Antibody variants against a bacterial DUF1771 domain-containing protein

The target was a bacterial DUF1771 domain-containing protein: MNQDTIHQLHREAARQHELAAHSHRTASEHNEKGDNPAGNWHMQRAQEFSDRAYELAKEAHNKSGQIESL

The starting antibody Fv, with its heavy (HC) and light (LC) chains each numbered sequentially, was: VH: QVQLVQSGAEVKKPGSSVKVSCKASGYTFTRSFMHWVRQAPGQGLEWMGEIALNNGDTYYNQRFKGRVTITADESTSTAYMELSSLRSEDTAVYYCARPGFYLTTPMAIWGQGTLVTVSS VL: DIVMTQTPLSLSVTPGQPASISCRSSQSLPEIAGIYLLHWYLQKPGQSPQLLIYEASKRASGVPDRFSGSGSGTDFTLKISRVEAEDVGVYYCMQDAEPHHTFGQGTKLEIK

Every structure and outcome here reflects a computed view of the interface, and none was measured in a laboratory.

The first variant combined HC R31Y, HC N54L and LC E55W, and it scored level with the start, which remained the reference. The tryptophan packed against target E12, R15, Q16 and L19, but HC 31 gave up its salt bridge to target D51, and HC 54 its hydrogen bond to target Q44. The gains and losses may have cancelled.

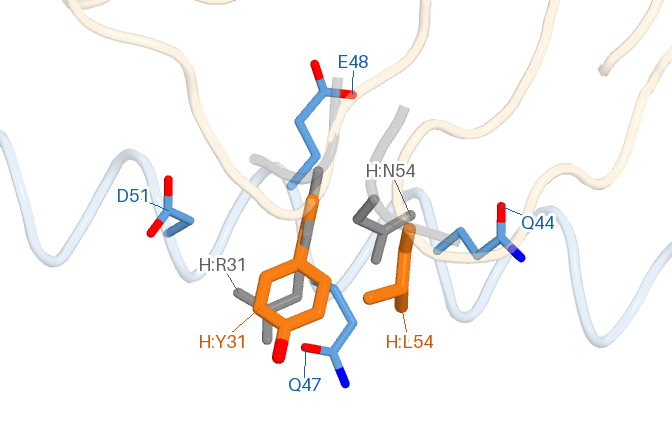
HC R31Y and N54L are shown with old side chains in gray, new ones in orange, and target Q44, Q47, E48 and D51 in blue. These views use one predicted model apiece and draw its polar contacts as dashes; some don't hold up in repeat predictions, and the text doesn't count them.

HC Y102F scored about the same as the reference and was set aside. Removing the hydroxyl removed a hydrogen bond to target E59, which suggests that this bond contributed little.

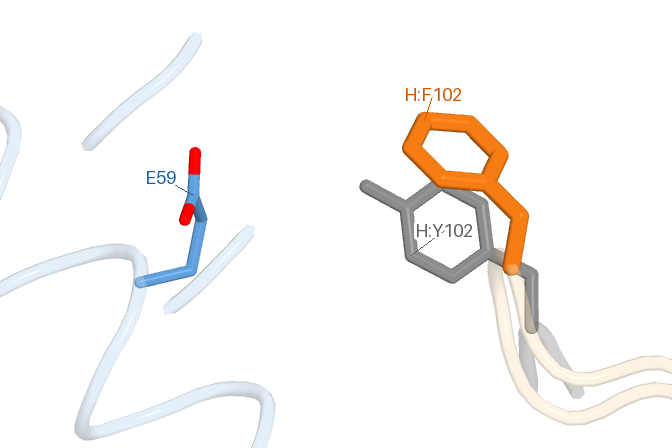
HC Y102F is shown with target E59.

HC N54E together with LC A97Y scored above the reference and replaced it. The glutamate lost the asparagine's hydrogen bond to target Q44 and only grazed Q47, while the tyrosine, like the alanine before it, scarcely reached target W41 and H42. These contacts did not explain the gain.

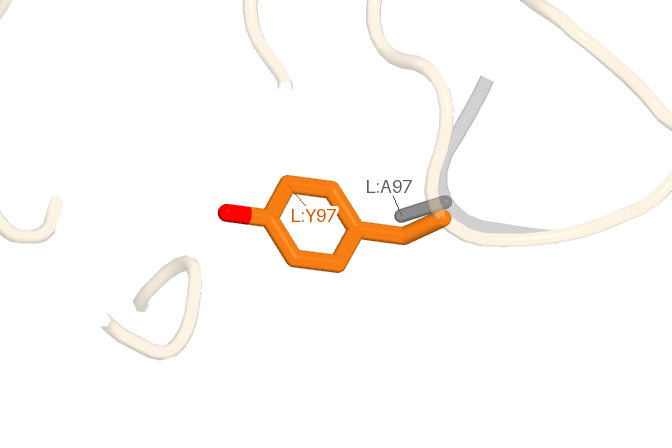
LC A97Y is shown with no target residue near enough to draw.

LC L37F scored below the new reference and was dropped. The leucine had only brushed target L19, whereas the ring lay against target F49. Elsewhere some packing was gained, but HC T104 came away from target E48. The extra bulk may have fitted poorly in these surroundings.

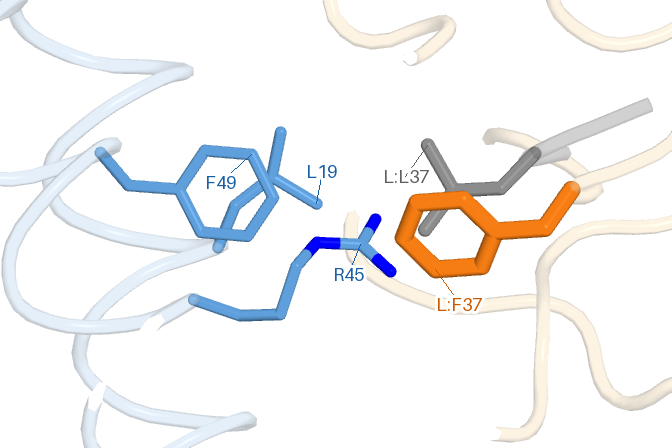
LC L37F appears with target L19, R45 and F49.

With HC L103S, the design scored on a par with the reference, which stayed in place. A marginal contact with target R52 became a backbone hydrogen bond, while some packing on target E48 and W41 was lost elsewhere.

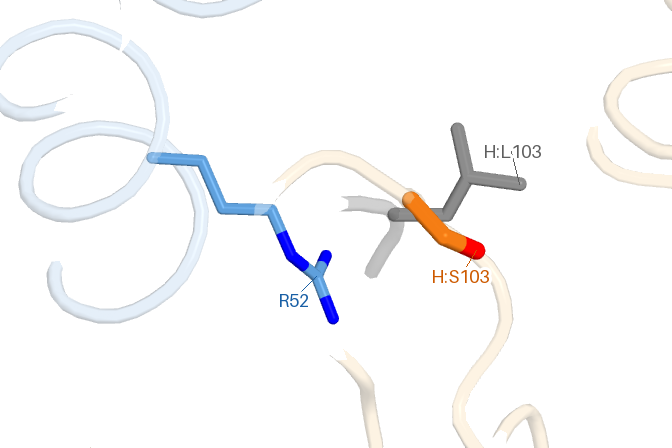
HC L103S is drawn beside target R52.

HC L103D scored level with the reference and was not kept. The aspartate found no lasting partner, even though the leucine had just reached the positively charged target R52. In this pose, the side chain at HC 103 seemed to matter little.

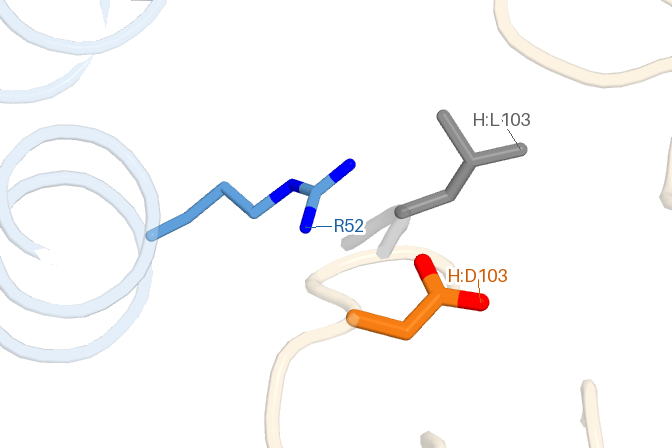
HC L103D is drawn beside target R52.

The next variant joined HC S32R, HC A52V and LC L37F. It scored above the reference, and all three substitutions were carried forward. Where serine had hardly met target E48, arginine formed a salt bridge, despite lying near the like charge of target R52. Valine turned a glancing contact with target Q44 into packing, and phenylalanine again met target F49. The pose shifted, bringing HC F101 onto target R52 and HC Y102 onto target E12 and Q16. Since LC L37F alone had scored lower, the HC pair may have helped accommodate it or simply outweighed its cost.

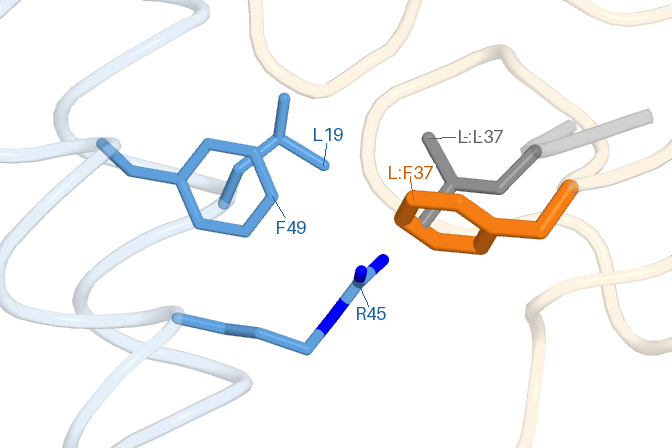
LC L37F is shown among target L19, R45 and F49.

Pairing HC R31G with HC Y102Q gave a variant that scored far below this reference. Glycine could not keep the salt bridge to target D51, and glutamine lost the tyrosine's packing on target E12 and Q16. The bridge from HC R32 also moved from target E48 to D51. Either substitution could have been responsible, and neither was kept.

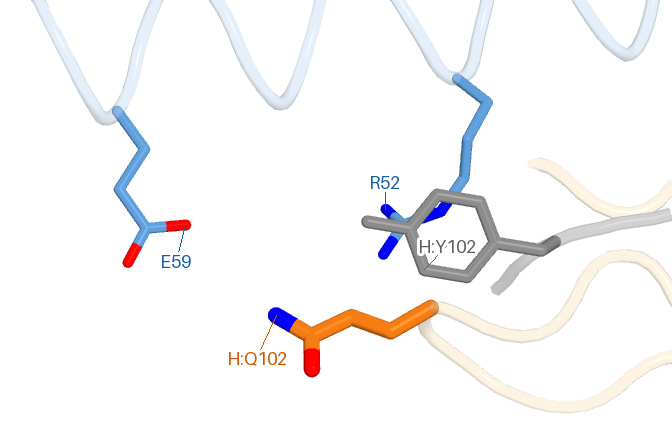
HC Y102Q appears with target R52 and E59, with the old binder overlaid on the new pose.

HC Y102T, LC I32Y and LC D96M together scored far below the reference and were discarded. The new tyrosine reached beyond target H22 to S23, H42 and F49, even adding hydrogen bonds. However, HC 102 again left target E12 and Q16, LC 96 lost its salt bridge to target R45, and the pose moved. Richer contacts at one position apparently could not offset the other changes.

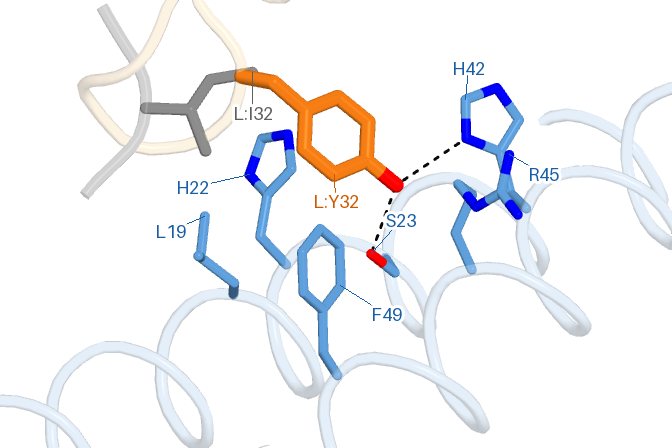
LC I32Y is shown with target L19, H22, S23, H42, R45 and F49.

LC H101I, on its own, scored above the reference and took its place. Histidine had only skimmed target W41, whereas isoleucine packed against it, plausibly because a branched hydrocarbon suits the broad indole ring. HC R32 added a salt bridge to target D51, and both it and HC F33 settled against target E48. The gain came despite the loss of the bridge between LC D96 and target R45.

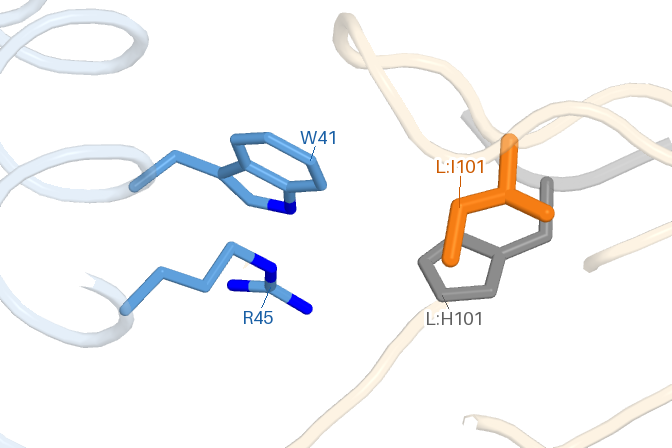
LC H101I is drawn with target W41 and R45.

HC E50W scored far below that reference, so the glutamate stayed. It had made a hydrogen bond to target W41 and a salt bridge to target R45, and tryptophan offered only packing on W41. Although LC D96 regained its bridge to target R45, HC D57 and Y59 lost contacts. The site appeared to favor a compact acid that can meet both an indole NH and an arginine.

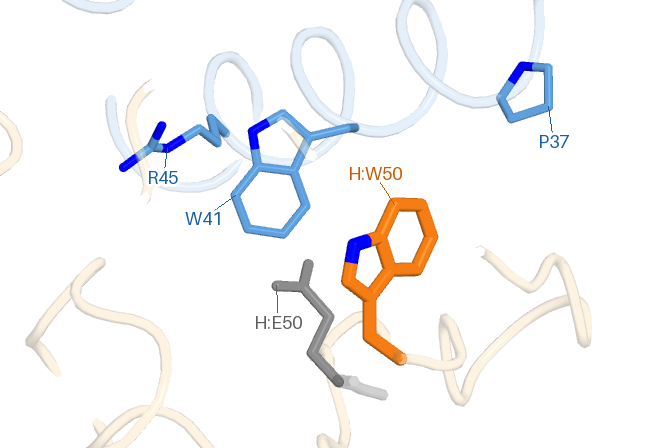
HC E50W appears with target P37, W41 and R45.

A variant carrying HC E50F and HC L103A scored far below the reference and went no further. Phenylalanine traded the glutamate's polar contacts for packing on target W41 and Q44. HC L103, once marginal, by now rested on target R45, E48 and F49, and alanine was too short to do the same. Both losses may have contributed.

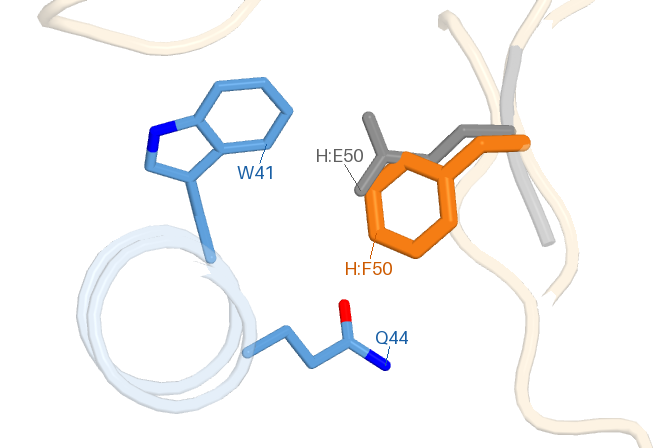
HC E50F is shown with target W41 and Q44, with the old binder superimposed on the new pose.

The combination of HC F33I, HC L103K and LC I32Y scored far below the reference, which was retained. HC 33 lost its packing across target Q44, R45 and E48, and HC 103 exchanged its own packing for a backbone hydrogen bond to target R52. LC 32 kept target H22 but left L19. Poorer nonpolar contact was a likely cause, though no single substitution could be blamed.

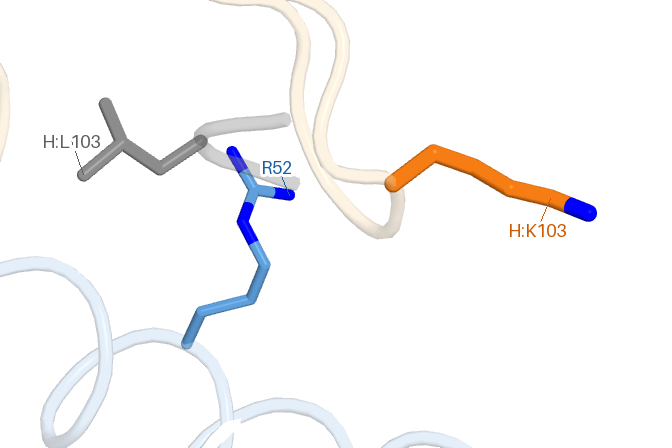
HC L103K is drawn with target R52, with the old binder laid over the new pose.

HC F101Y scored about even with the reference and was not adopted. The packing and backbone hydrogen bond to target R52 persisted, and the tyrosine added a further hydrogen bond to it, with no evident benefit.

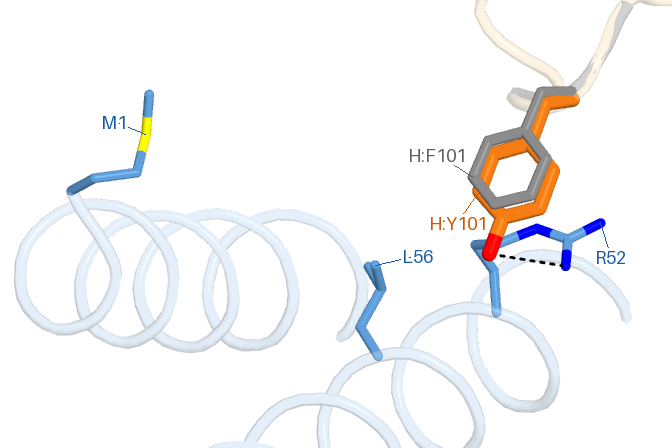
HC F101Y appears with target M1, R52 and L56.

HC Y59N with LC F37E scored far below the reference, and both were dropped. Asparagine kept contact with target W41 and hydrogen-bonded to Q44, but lost P37. Glutamate made no stable contact where phenylalanine had lain against target L19 and F49. A charge probably suits that nonpolar patch poorly, although the two effects were not separated.

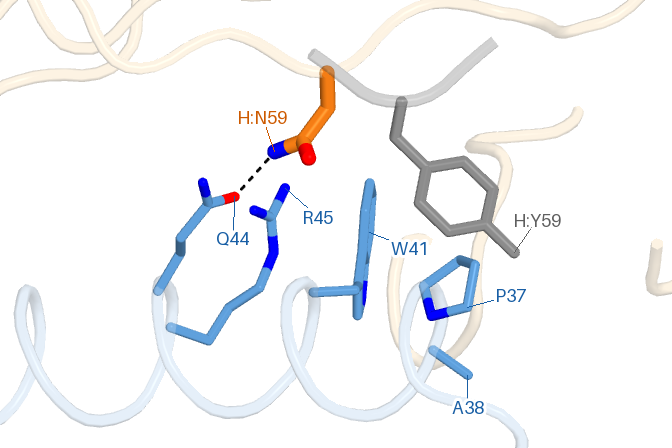
HC Y59N is shown with target P37, A38, W41, Q44 and R45.

HC F29Y scored level with the reference and left it unchanged. Neither ring made lasting contact with the target, so the added hydroxyl presumably had little to alter.

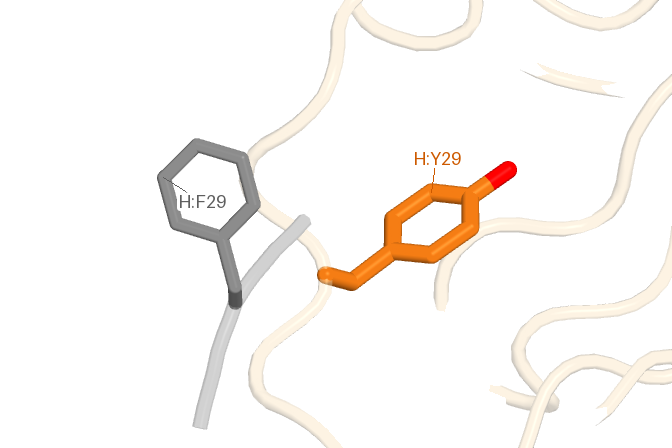
HC F29Y is shown with the old binder overlaid on the new pose and no target residue close enough to draw.

HC H35Q, LC I32M and LC I35Y, made together, scored far below the reference and were not kept. HC 35 remained at the fringe of target R45, methionine held target H22 but lost L19, and tyrosine added target R15 to its contact with L19. Farther off, HC R32 lost its packing on target E48 and its bridge to D51, and HC F33 left target Q44. The cost may therefore have been partly indirect.

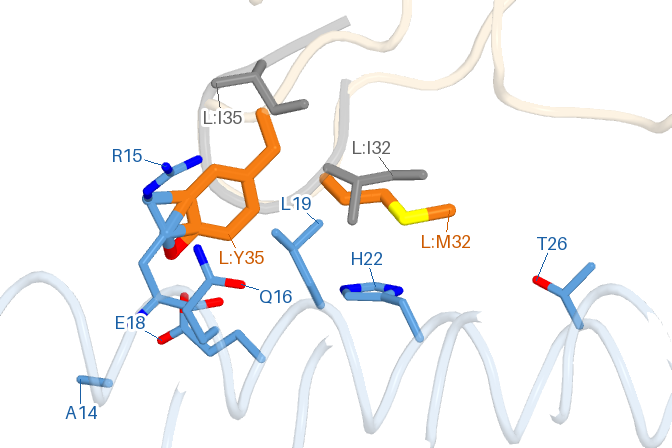
LC I35Y and I32M appear with target A14, R15, Q16, E18, L19, H22 and T26.

The best design overall carried HC S32R, A52V and N54E with LC L37F, A97Y and H101I. It scored far above the start, and its interface was predicted with confidence. Its sequence was: VH: QVQLVQSGAEVKKPGSSVKVSCKASGYTFTRRFMHWVRQAPGQGLEWMGEIVLENGDTYYNQRFKGRVTITADESTSTAYMELSSLRSEDTAVYYCARPGFYLTTPMAIWGQGTLVTVSS VL: DIVMTQTPLSLSVTPGQPASISCRSSQSLPEIAGIYFLHWYLQKPGQSPQLLIYEASKRASGVPDRFSGSGSGTDFTLKISRVEAEDVGVYYCMQDYEPHITFGQGTKLEIK

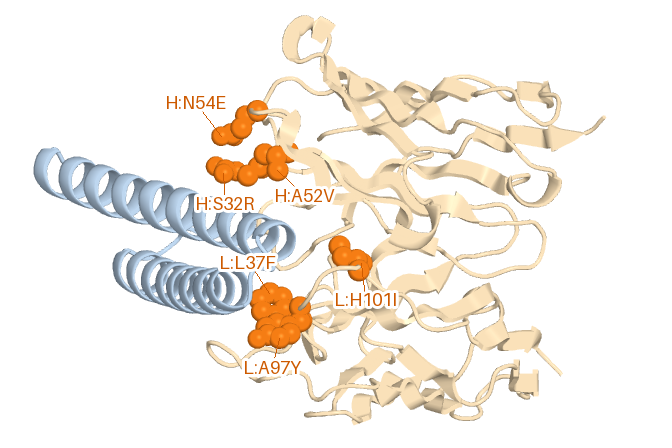
The whole final complex is shown with the target in pale blue, the binder in pale orange, and side chains that differ from the start as orange spheres.

Taken together, the predictions favored a binder that met the target's helical stretch from W41 to R52 with both complementary charge and close packing. The charges were a glutamate at HC 50 for target W41 and R45, and an arginine at HC 32 for target E48 and D51. For packing, the clearest evidence supported an isoleucine at LC 101 against target W41. The best model also placed aromatic rings at HC 33, 59, 101 and 102 and aliphatic side chains at HC 52 and 103, though support for these came mostly from combined substitutions. Around target L19, H22 and F49, it used nonpolar LC I32, I35 and F37, the last scoring well only alongside the changes at HC 32 and 52.

The predictions disfavored an aromatic ring at HC 50, as well as combinations that put a charge at LC 37, replaced LC I32, or removed the rings at HC 33, 59 or 102. They were indifferent to the hydroxyls tested at HC 29, 101 and 102. Above all, they favored keeping the charged and packed contacts around target W41, R45 and E48 working together over adding contacts at any one position.